# Shaping a helical minibinder against the chaperone FliS

The starting design was a 69-residue minibinder with three helices, and its modelled complex gave it no well-defined position on its target, the flagellar secretion chaperone FliS. Every structure and binding outcome described here was computed rather than measured.

Target sequence: MTYNQINNVIQQYGQIANTGGVQDASPHKLVQMLLNGAIDRIASAKGHMLRGNIPEKTRFINSAINIIGGLRESVNKDRGGDLGQNLFSLYEYMETRLFDANLKNDPTLLDEVTNLIGEIREAWDQIPAEKRTMSYMQAASASMSAMAG

Starting binder sequence: MKTKEELLQIARDAYREMKEIEKTDPQQKSLEYKLADIIMGDAANEIIELEGLSDDEIDALYEEVKSGN

Predicted structure:
């Protein structure tokens, strides 16, 4: 995947959504939207879990796992050094916790993953505008440094 | 304030984009494919909540999304 392909998708979806904020068609915006999408799916899964709707719970958990897996595969471990490997492992952990949450019907595991994504999102949102044109891996490494520091 | 028809069109457009991305990403691994899937799912979920759809009706909704233009 290249930055040009990412930008094309973001711009096309900006046209569909027809919102005033669509001009930010960066890889940073793509990751923001994926993090928000994962949080939303986990929240929906929790609601269905508490209501006993097993098919819908499973559908939303599987969708969240799929999003997180994509973020994990976008992390370039070789270029990110220790911080890249830590972020990769954090995403792997979250996928495992979501799988266990579904298997055990345990909403506290959903809450755990939501909190982790929230921390990643908060650090991601704090990346300065001049660094938001960086590759996903460079931006992810900067975000993880901010969380550690 | 989106209507059901506007939400359905959003879902159909997102599905069409997923099919276009598959031409260069046949394994469906790209982040842009996953974003299109998010947009389609969000629009469908709003319809599901507005109409209180059952599981069978949800399946029918997704079939309608995939078959429409």
């Amino acid at each position: 995947m290249t930055y040009n392909q990412i930008n094309n998708v973001i711009q096309q979806y900006g046209q569909i959504a027809n919102t005033g904020g669509v001009q930010d068609a960066s890889p940073h915006k793509l990751v923001q939207m994926l993090l928000n999408g994962a949080i939303d799916r986990i929240a929906s899964a929790k609601g269905h879990m508490l209501r006993g709707n097993i098919p819908e719970k499973t559908r939303f958990i599987n969708s969240a796992i799929n999003i997180i897996g994509g973020l994990r595969e976008s992390v370039n471990k070789d270029r990110g050094g220790d911080l890249g490997q830590n972020l990769f492992s954090l995403y792997e952990y979250m996928e495992t916790r979501l799988f266990d949450a579904n298997l055990k019907n345990d909403p506290t595991l959903l809450d755990e993953v939501t909190n982790l994504i929230g921390e990643i999102r908060e650090a991601w949102d704090q990346i300065p505008a001049e660094k938001r044109t960086m590759s996903y891996m460079q931006a992810a490494s900067a975000s993880m440094s901010a969380m550690a520091g | 304030m989106k209507t059901k028809e506007e939400l359905l069109q959003i879902a159909r457009d997102a599905y069409r984009e997923m099919k276009e991305i598959e031409k260069t990403d046949p394994q469906q691994k790209s982040l842009e494919y996953k974003l299109a899937d998010i947009i389609m799912g969000d629009a469908a979920n709003e319809i599901i909540e507005l109409e209180g759809l059952s599981d069978d009706e949800i399946d029918a909704l997704y079939e309608e999304v995939k078959s429409g233009n």

Each variant was made from, and compared with, the best design up to that point, called the template. Target residues are labelled as such (FliS R41), and all other residues belong to the binder.

## Helices 1 and 2 and the loop between them

The first variant combined A14K in helix 1 with I39F in helix 2, and its predicted affinity was lower than the template's. A small side chain had become long and charged, and a branched one had become an aromatic ring. Neither design had a reliable pose, so no particular contact could be blamed.

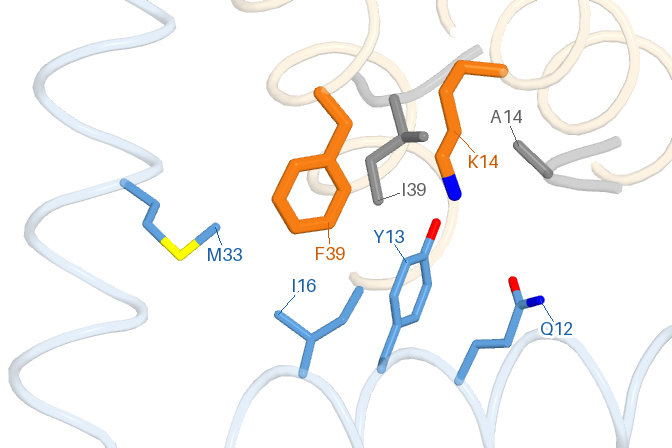
I39F and A14K with FliS Q12, Y13, I16 and M33; in the close-ups, old side chains are gray, new ones orange and target residues blue. These views use one predicted model apiece and draw its polar contacts as dashes; the text follows the consensus of the predictions, so the two can differ.

When K34M and I39K were introduced together, modelled binding declined. In effect, a positive charge moved along helix 2 to a formerly hydrophobic position. Lysine is costly to bury, but with the binder's placement still uncertain, that explanation remained conjecture.

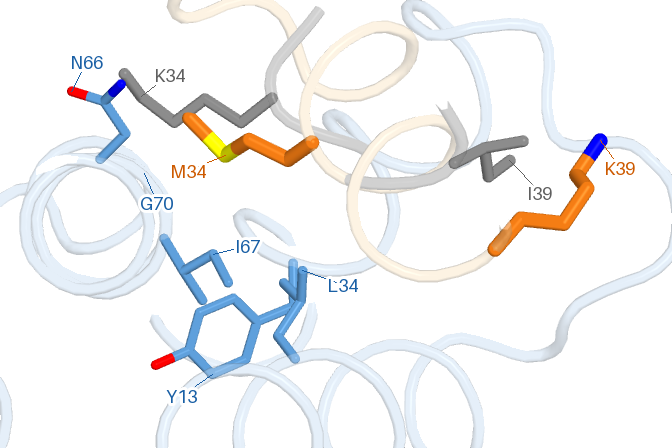
K34M and I39K with FliS Y13, L34, N66, I67 and G70.

The pairing of S30N, in the loop before helix 2, with D42T, within the helix, produced a predicted loss in binding. Threonine removed a negative charge, and its branched side chain is a modest helix former. The complex stayed ill-defined, and the two effects could not be separated.

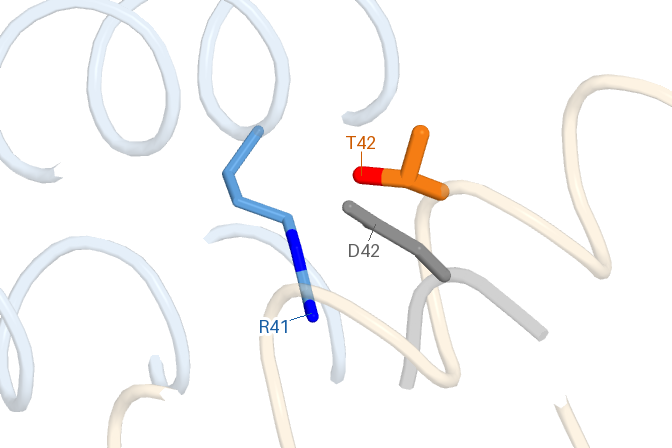
D42T with FliS R41.

For the E17Y and I39K variant, computed affinity was lower than for the template. Helix 1 traded an acid for an aromatic ring, and no dependable pose emerged. Every replacement of I39 had now accompanied a decline, hinting that isoleucine suited the position, although each had come with a second mutation.

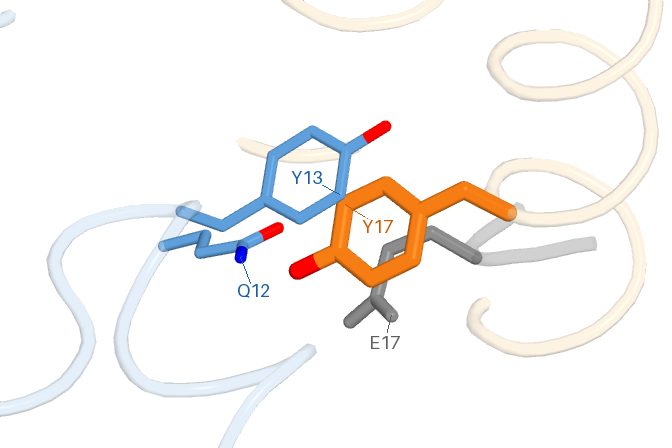
E17Y with FliS Q12 and Y13.

With L31I alone, predicted binding declined. Isoleucine matches leucine in size but branches nearer the backbone, which alters its packing and makes it less comfortable in a helix. Either property might have mattered, but there were no trustworthy contacts to decide between them.

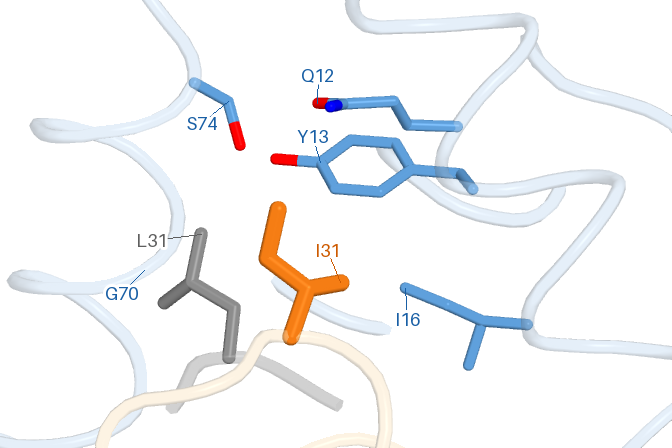
L31I with FliS Q12, Y13, I16, G70 and S74, the old binder overlaid on the new pose.

Introduced into the template, E17R and A36S produced a loss in modelled binding. One reversed a charge on helix 1, and the other put a weaker helix former into helix 2. The binder again lacked a settled position, leaving the cause open.

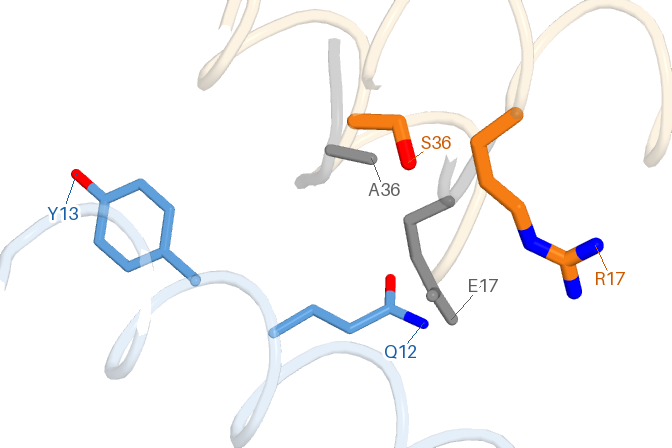
E17R and A36S with FliS Q12 and Y13.

## The middle of helix 2

The I38Q variant had a higher predicted affinity than the template. Whereas I38 had no assignable partners, Q38 sat in a defined pose. It formed a hydrogen bond to the backbone of FliS M33 and packed against FliS L34 and R41, while its own backbone hydrogen-bonded to that arginine.

Glutamine offers a nonpolar stem and an amide tip that can donate a hydrogen bond. Such bonds are directional, so this one plausibly helped fix the binder's position in a way that isoleucine could not. The I38Q variant became the template.

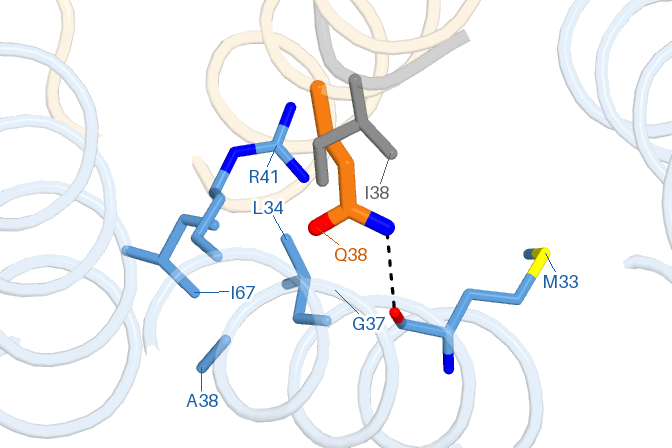
I38Q with FliS M33, L34, G37, A38, R41 and I67.

When D42T was introduced by itself into this template, predicted binding fell sharply. D42 had formed a salt bridge with FliS R41, and with threonine in its place the pose was no longer reliable. A short, neutral hydroxyl group cannot replace a carboxylate opposite an arginine. The charge pair therefore appeared to be an important anchor, consistent with the earlier decline when D42T accompanied S30N.

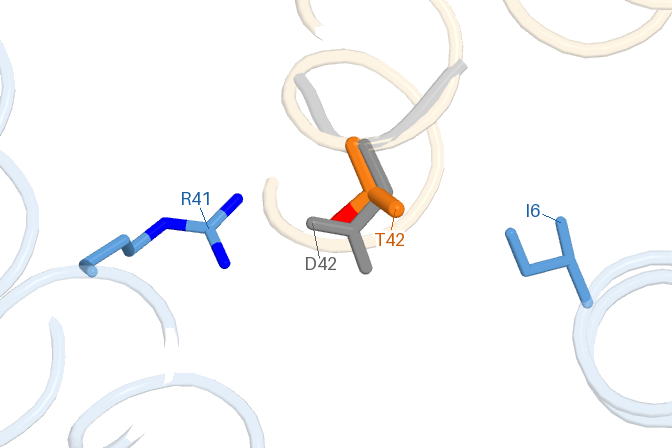
D42T with FliS I6 and R41, the variant overlaid on the earlier pose.

Together, K2L and Q38D produced a large loss in computed binding. K2, near the amino terminus, had made no persistent contact, whereas Q38 had engaged FliS M33, L34 and R41. The variant had no stable placement. Aspartate is shorter than glutamine and, like isoleucine, cannot normally donate a side-chain hydrogen bond. Q38D was thus the likelier cause, though K2L could have contributed.

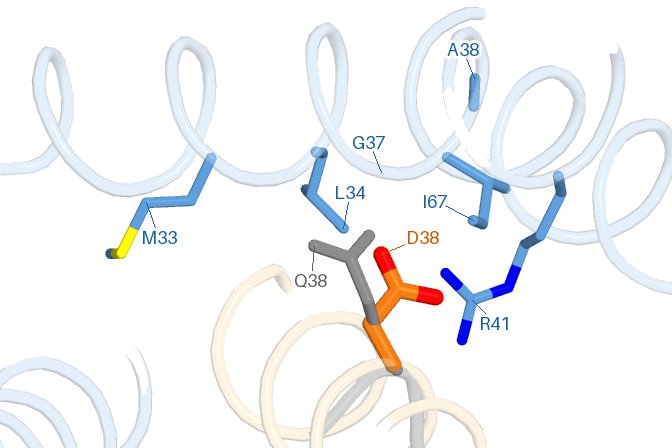
Q38D with FliS M33, L34, G37, A38, R41 and I67, the variant overlaid on the earlier pose.

## The first turns of helix 2

The predicted affinity of the E32W variant was far below the template's. E32 had packed against FliS L30, probably through the methylene groups of its side chain, and with tryptophan the defined pose disappeared. A large hydrophobic ring might seem a natural partner for leucine, but the position may have needed a slimmer, flexible side chain or the negative charge itself.

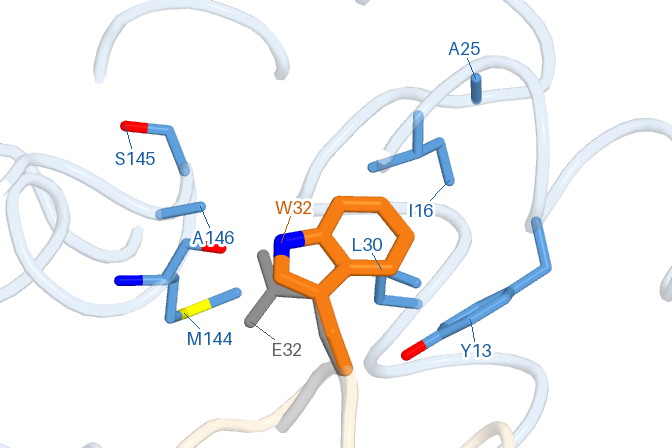
E32W with FliS Y13, I16 and L30, among others, the variant overlaid on the earlier pose.

When E32R and L35W were combined, modelled binding declined steeply. In the template, E32 lay against FliS L30, while L35 fitted among FliS Y13, M33 and L34. The variant could not be placed with any certainty. Tryptophan may have overfilled the leucine's space, and arginine both lengthened position 32 and reversed its charge. Either change might have sufficed.

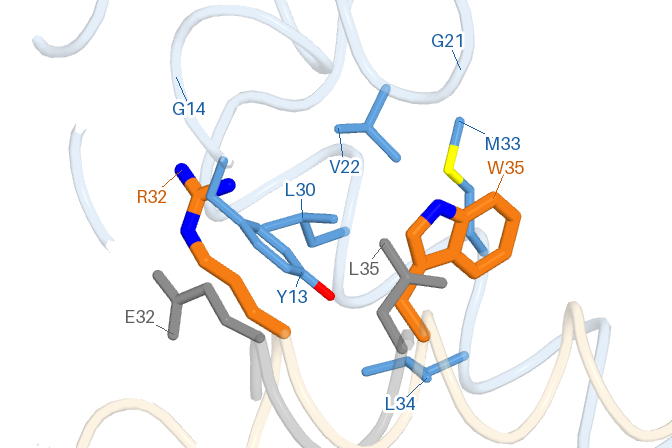
E32R and L35W with FliS Y13, V22, L30, M33 and L34, among others.

Y33Q produced a large predicted loss in binding, and the pose became uncertain. Y33 had made no lasting contact with FliS, so the interface contacts did not explain the result. The ring may have supported the binder's own fold, which would make it important even without a partner on the target.

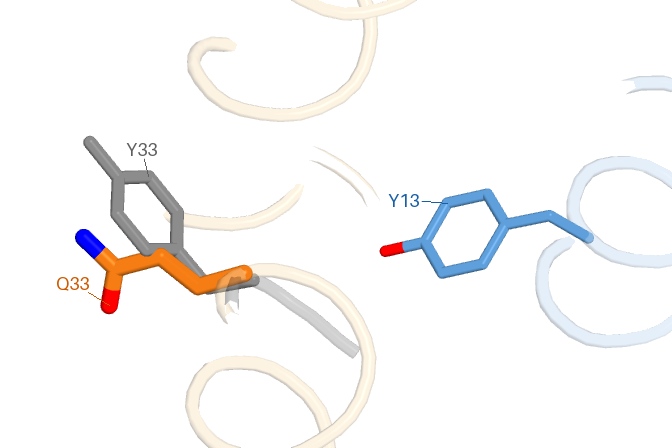
Y33Q with FliS Y13, the variant overlaid on the earlier pose.

The variant carrying E32D and L35I had a much lower computed affinity than the template. The packing of E32 on FliS L30, and of L35 on FliS Y13, M33 and L34, gave way to an unresolved pose. Both mutations were conservative: aspartate kept the charge but lost a methylene group, and isoleucine kept the volume but moved the branch. Their individual shares were unknown, but the result suggested that this region depended on exact shape as well as chemical class.

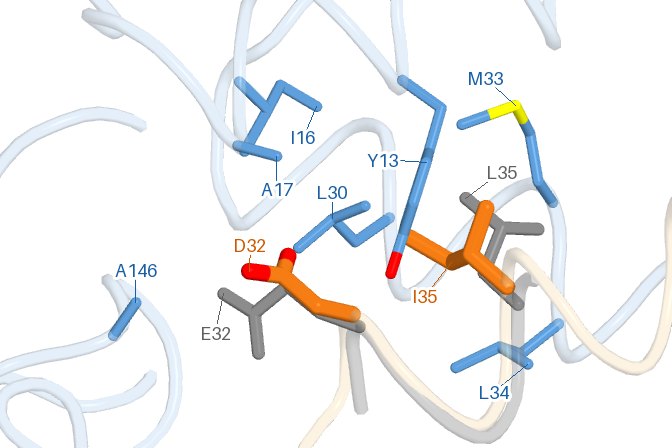
L35I and E32D with FliS Y13, I16, L30, M33 and L34, among others, the variant overlaid on the earlier pose.

## The polar flank of helix 2 and the periphery

When D37E and L50Q were introduced into the template, predicted binding improved. D37 had only grazed FliS N66, whereas E37, longer by one methylene group, formed a hydrogen bond with it. Position 50, late in helix 2, had no consistent target contact in either design.

The pose also shifted. In helix 1, I10 gained packing on FliS Q12, D13 hydrogen-bonded to the same residue, and E17 packed on FliS Q5. Meanwhile, L31 lost its contact with FliS G70. The longer reach of E37 was a plausible explanation, but it could not be separated from L50Q or the rearrangement. Both mutations were carried into the new template.

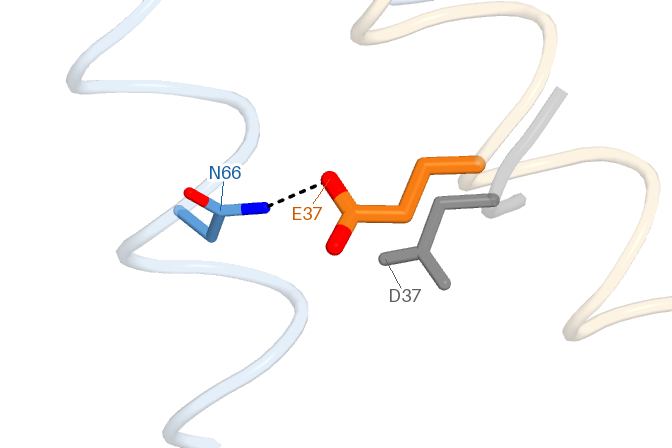
D37E with FliS N66.

Added to that template, G41E and S67A produced a large gain in modelled binding. G41, lacking a side chain, had scarcely met FliS R41. E41 formed a salt bridge with this arginine and a hydrogen bond with FliS S63. Glutamate also favors a helix more than glycine does. Position 67, in helix 3, had no regular contact before or after.

The binder moved again: L35 gained packing on FliS L30, while I10 and D13 left FliS Q12 and E17 lost a contact with FliS I6. The new polar bonds made G41E the more likely source of the gain, although alanine may have steadied helix 3. This variant became the template.

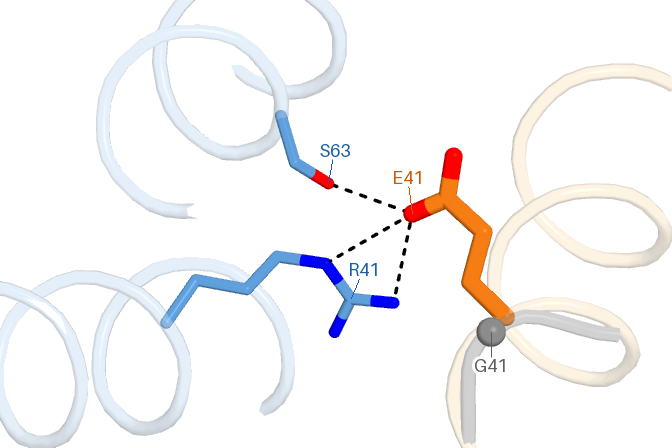
G41E with FliS R41 and S63.

The I10Q and D55N variant had about the same predicted affinity as the template. I10 had packed on FliS Y13, and Q10 made no sustained contact. In helix 3, D55 had lain near the like charge of FliS E56, whereas neutral N55 only brushed FliS P55 and E56. Lost packing may have offset relieved repulsion, or both effects may have been small. Neither mutation was kept.

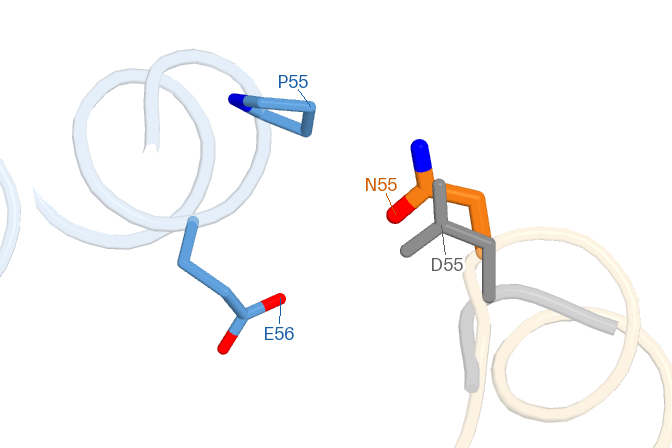
D55N with FliS P55 and E56.

When S30G and E37L were introduced, computed binding declined. Loop position 30 had no steady partner in either form, but the hydrogen bond from E37 to FliS N66 was reduced to a glancing contact by L37. The pose shifted and restored the contacts of I10 and D13 with FliS Q12, which evidently did not compensate. Aspartate, glutamate and leucine together suggested that position 37 needed both reach and a polar tip, although glycine might also have loosened the loop. The template was retained.

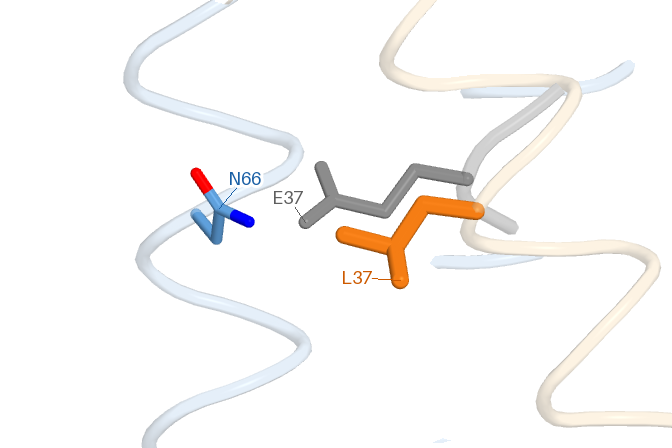
E37L with FliS N66.

## The assembled interface

The best design overall carried D37E, I38Q, G41E, L50Q and S67A. It was predicted to bind far better than the starting design, with a confidently modelled interface formed mainly by helix 2.

Final binder sequence: MKTKEELLQIARDAYREMKEIEKTDPQQKSLEYKLAEQIMEDAANEIIEQEGLSDDEIDALYEEVKAGN

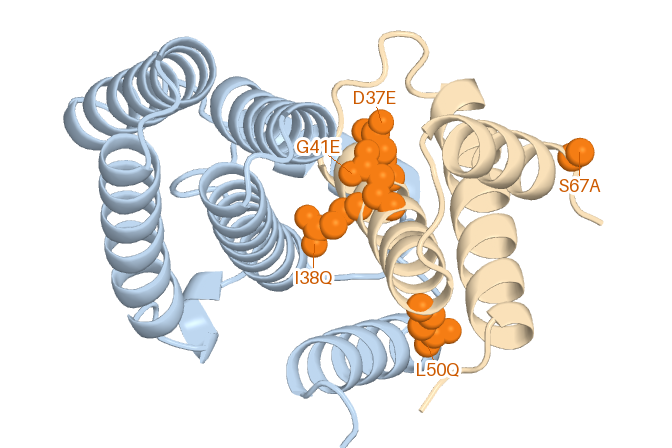
The whole final complex, with FliS in pale blue, the binder in pale orange and side chains that differ from the start as orange spheres.

The predictions favored a helix with snug nonpolar packing at one end and well-placed polar groups further along. L31, E32 and L35 together covered FliS V22, L30, M33 and L34, with L31 also reaching FliS L71 and S74, and I39 rested on FliS Y13. The preferred side chains were leucine at 31 and 35, glutamate at 32 and, less certainly, isoleucine at 39. Bulkier, shorter or differently branched replacements were disfavored, though mostly tested in pairs. Tyrosine was favored at 33 despite its lack of steady contact.

The polar section favored glutamine at 38 to bond with the backbone of FliS M33, acids at 41 and 42 to pair with FliS R41, and glutamate at 37 to reach FliS N66. K34 also hydrogen-bonded to FliS N66, and N45 to FliS R59, while E17 bonded to the backbone of FliS V22 and Q23. These supporting contacts were not tested individually. Above all, the predictions argued against removing the charge at 42, losing the amide at 38, or disturbing the close fit at 32 and 35.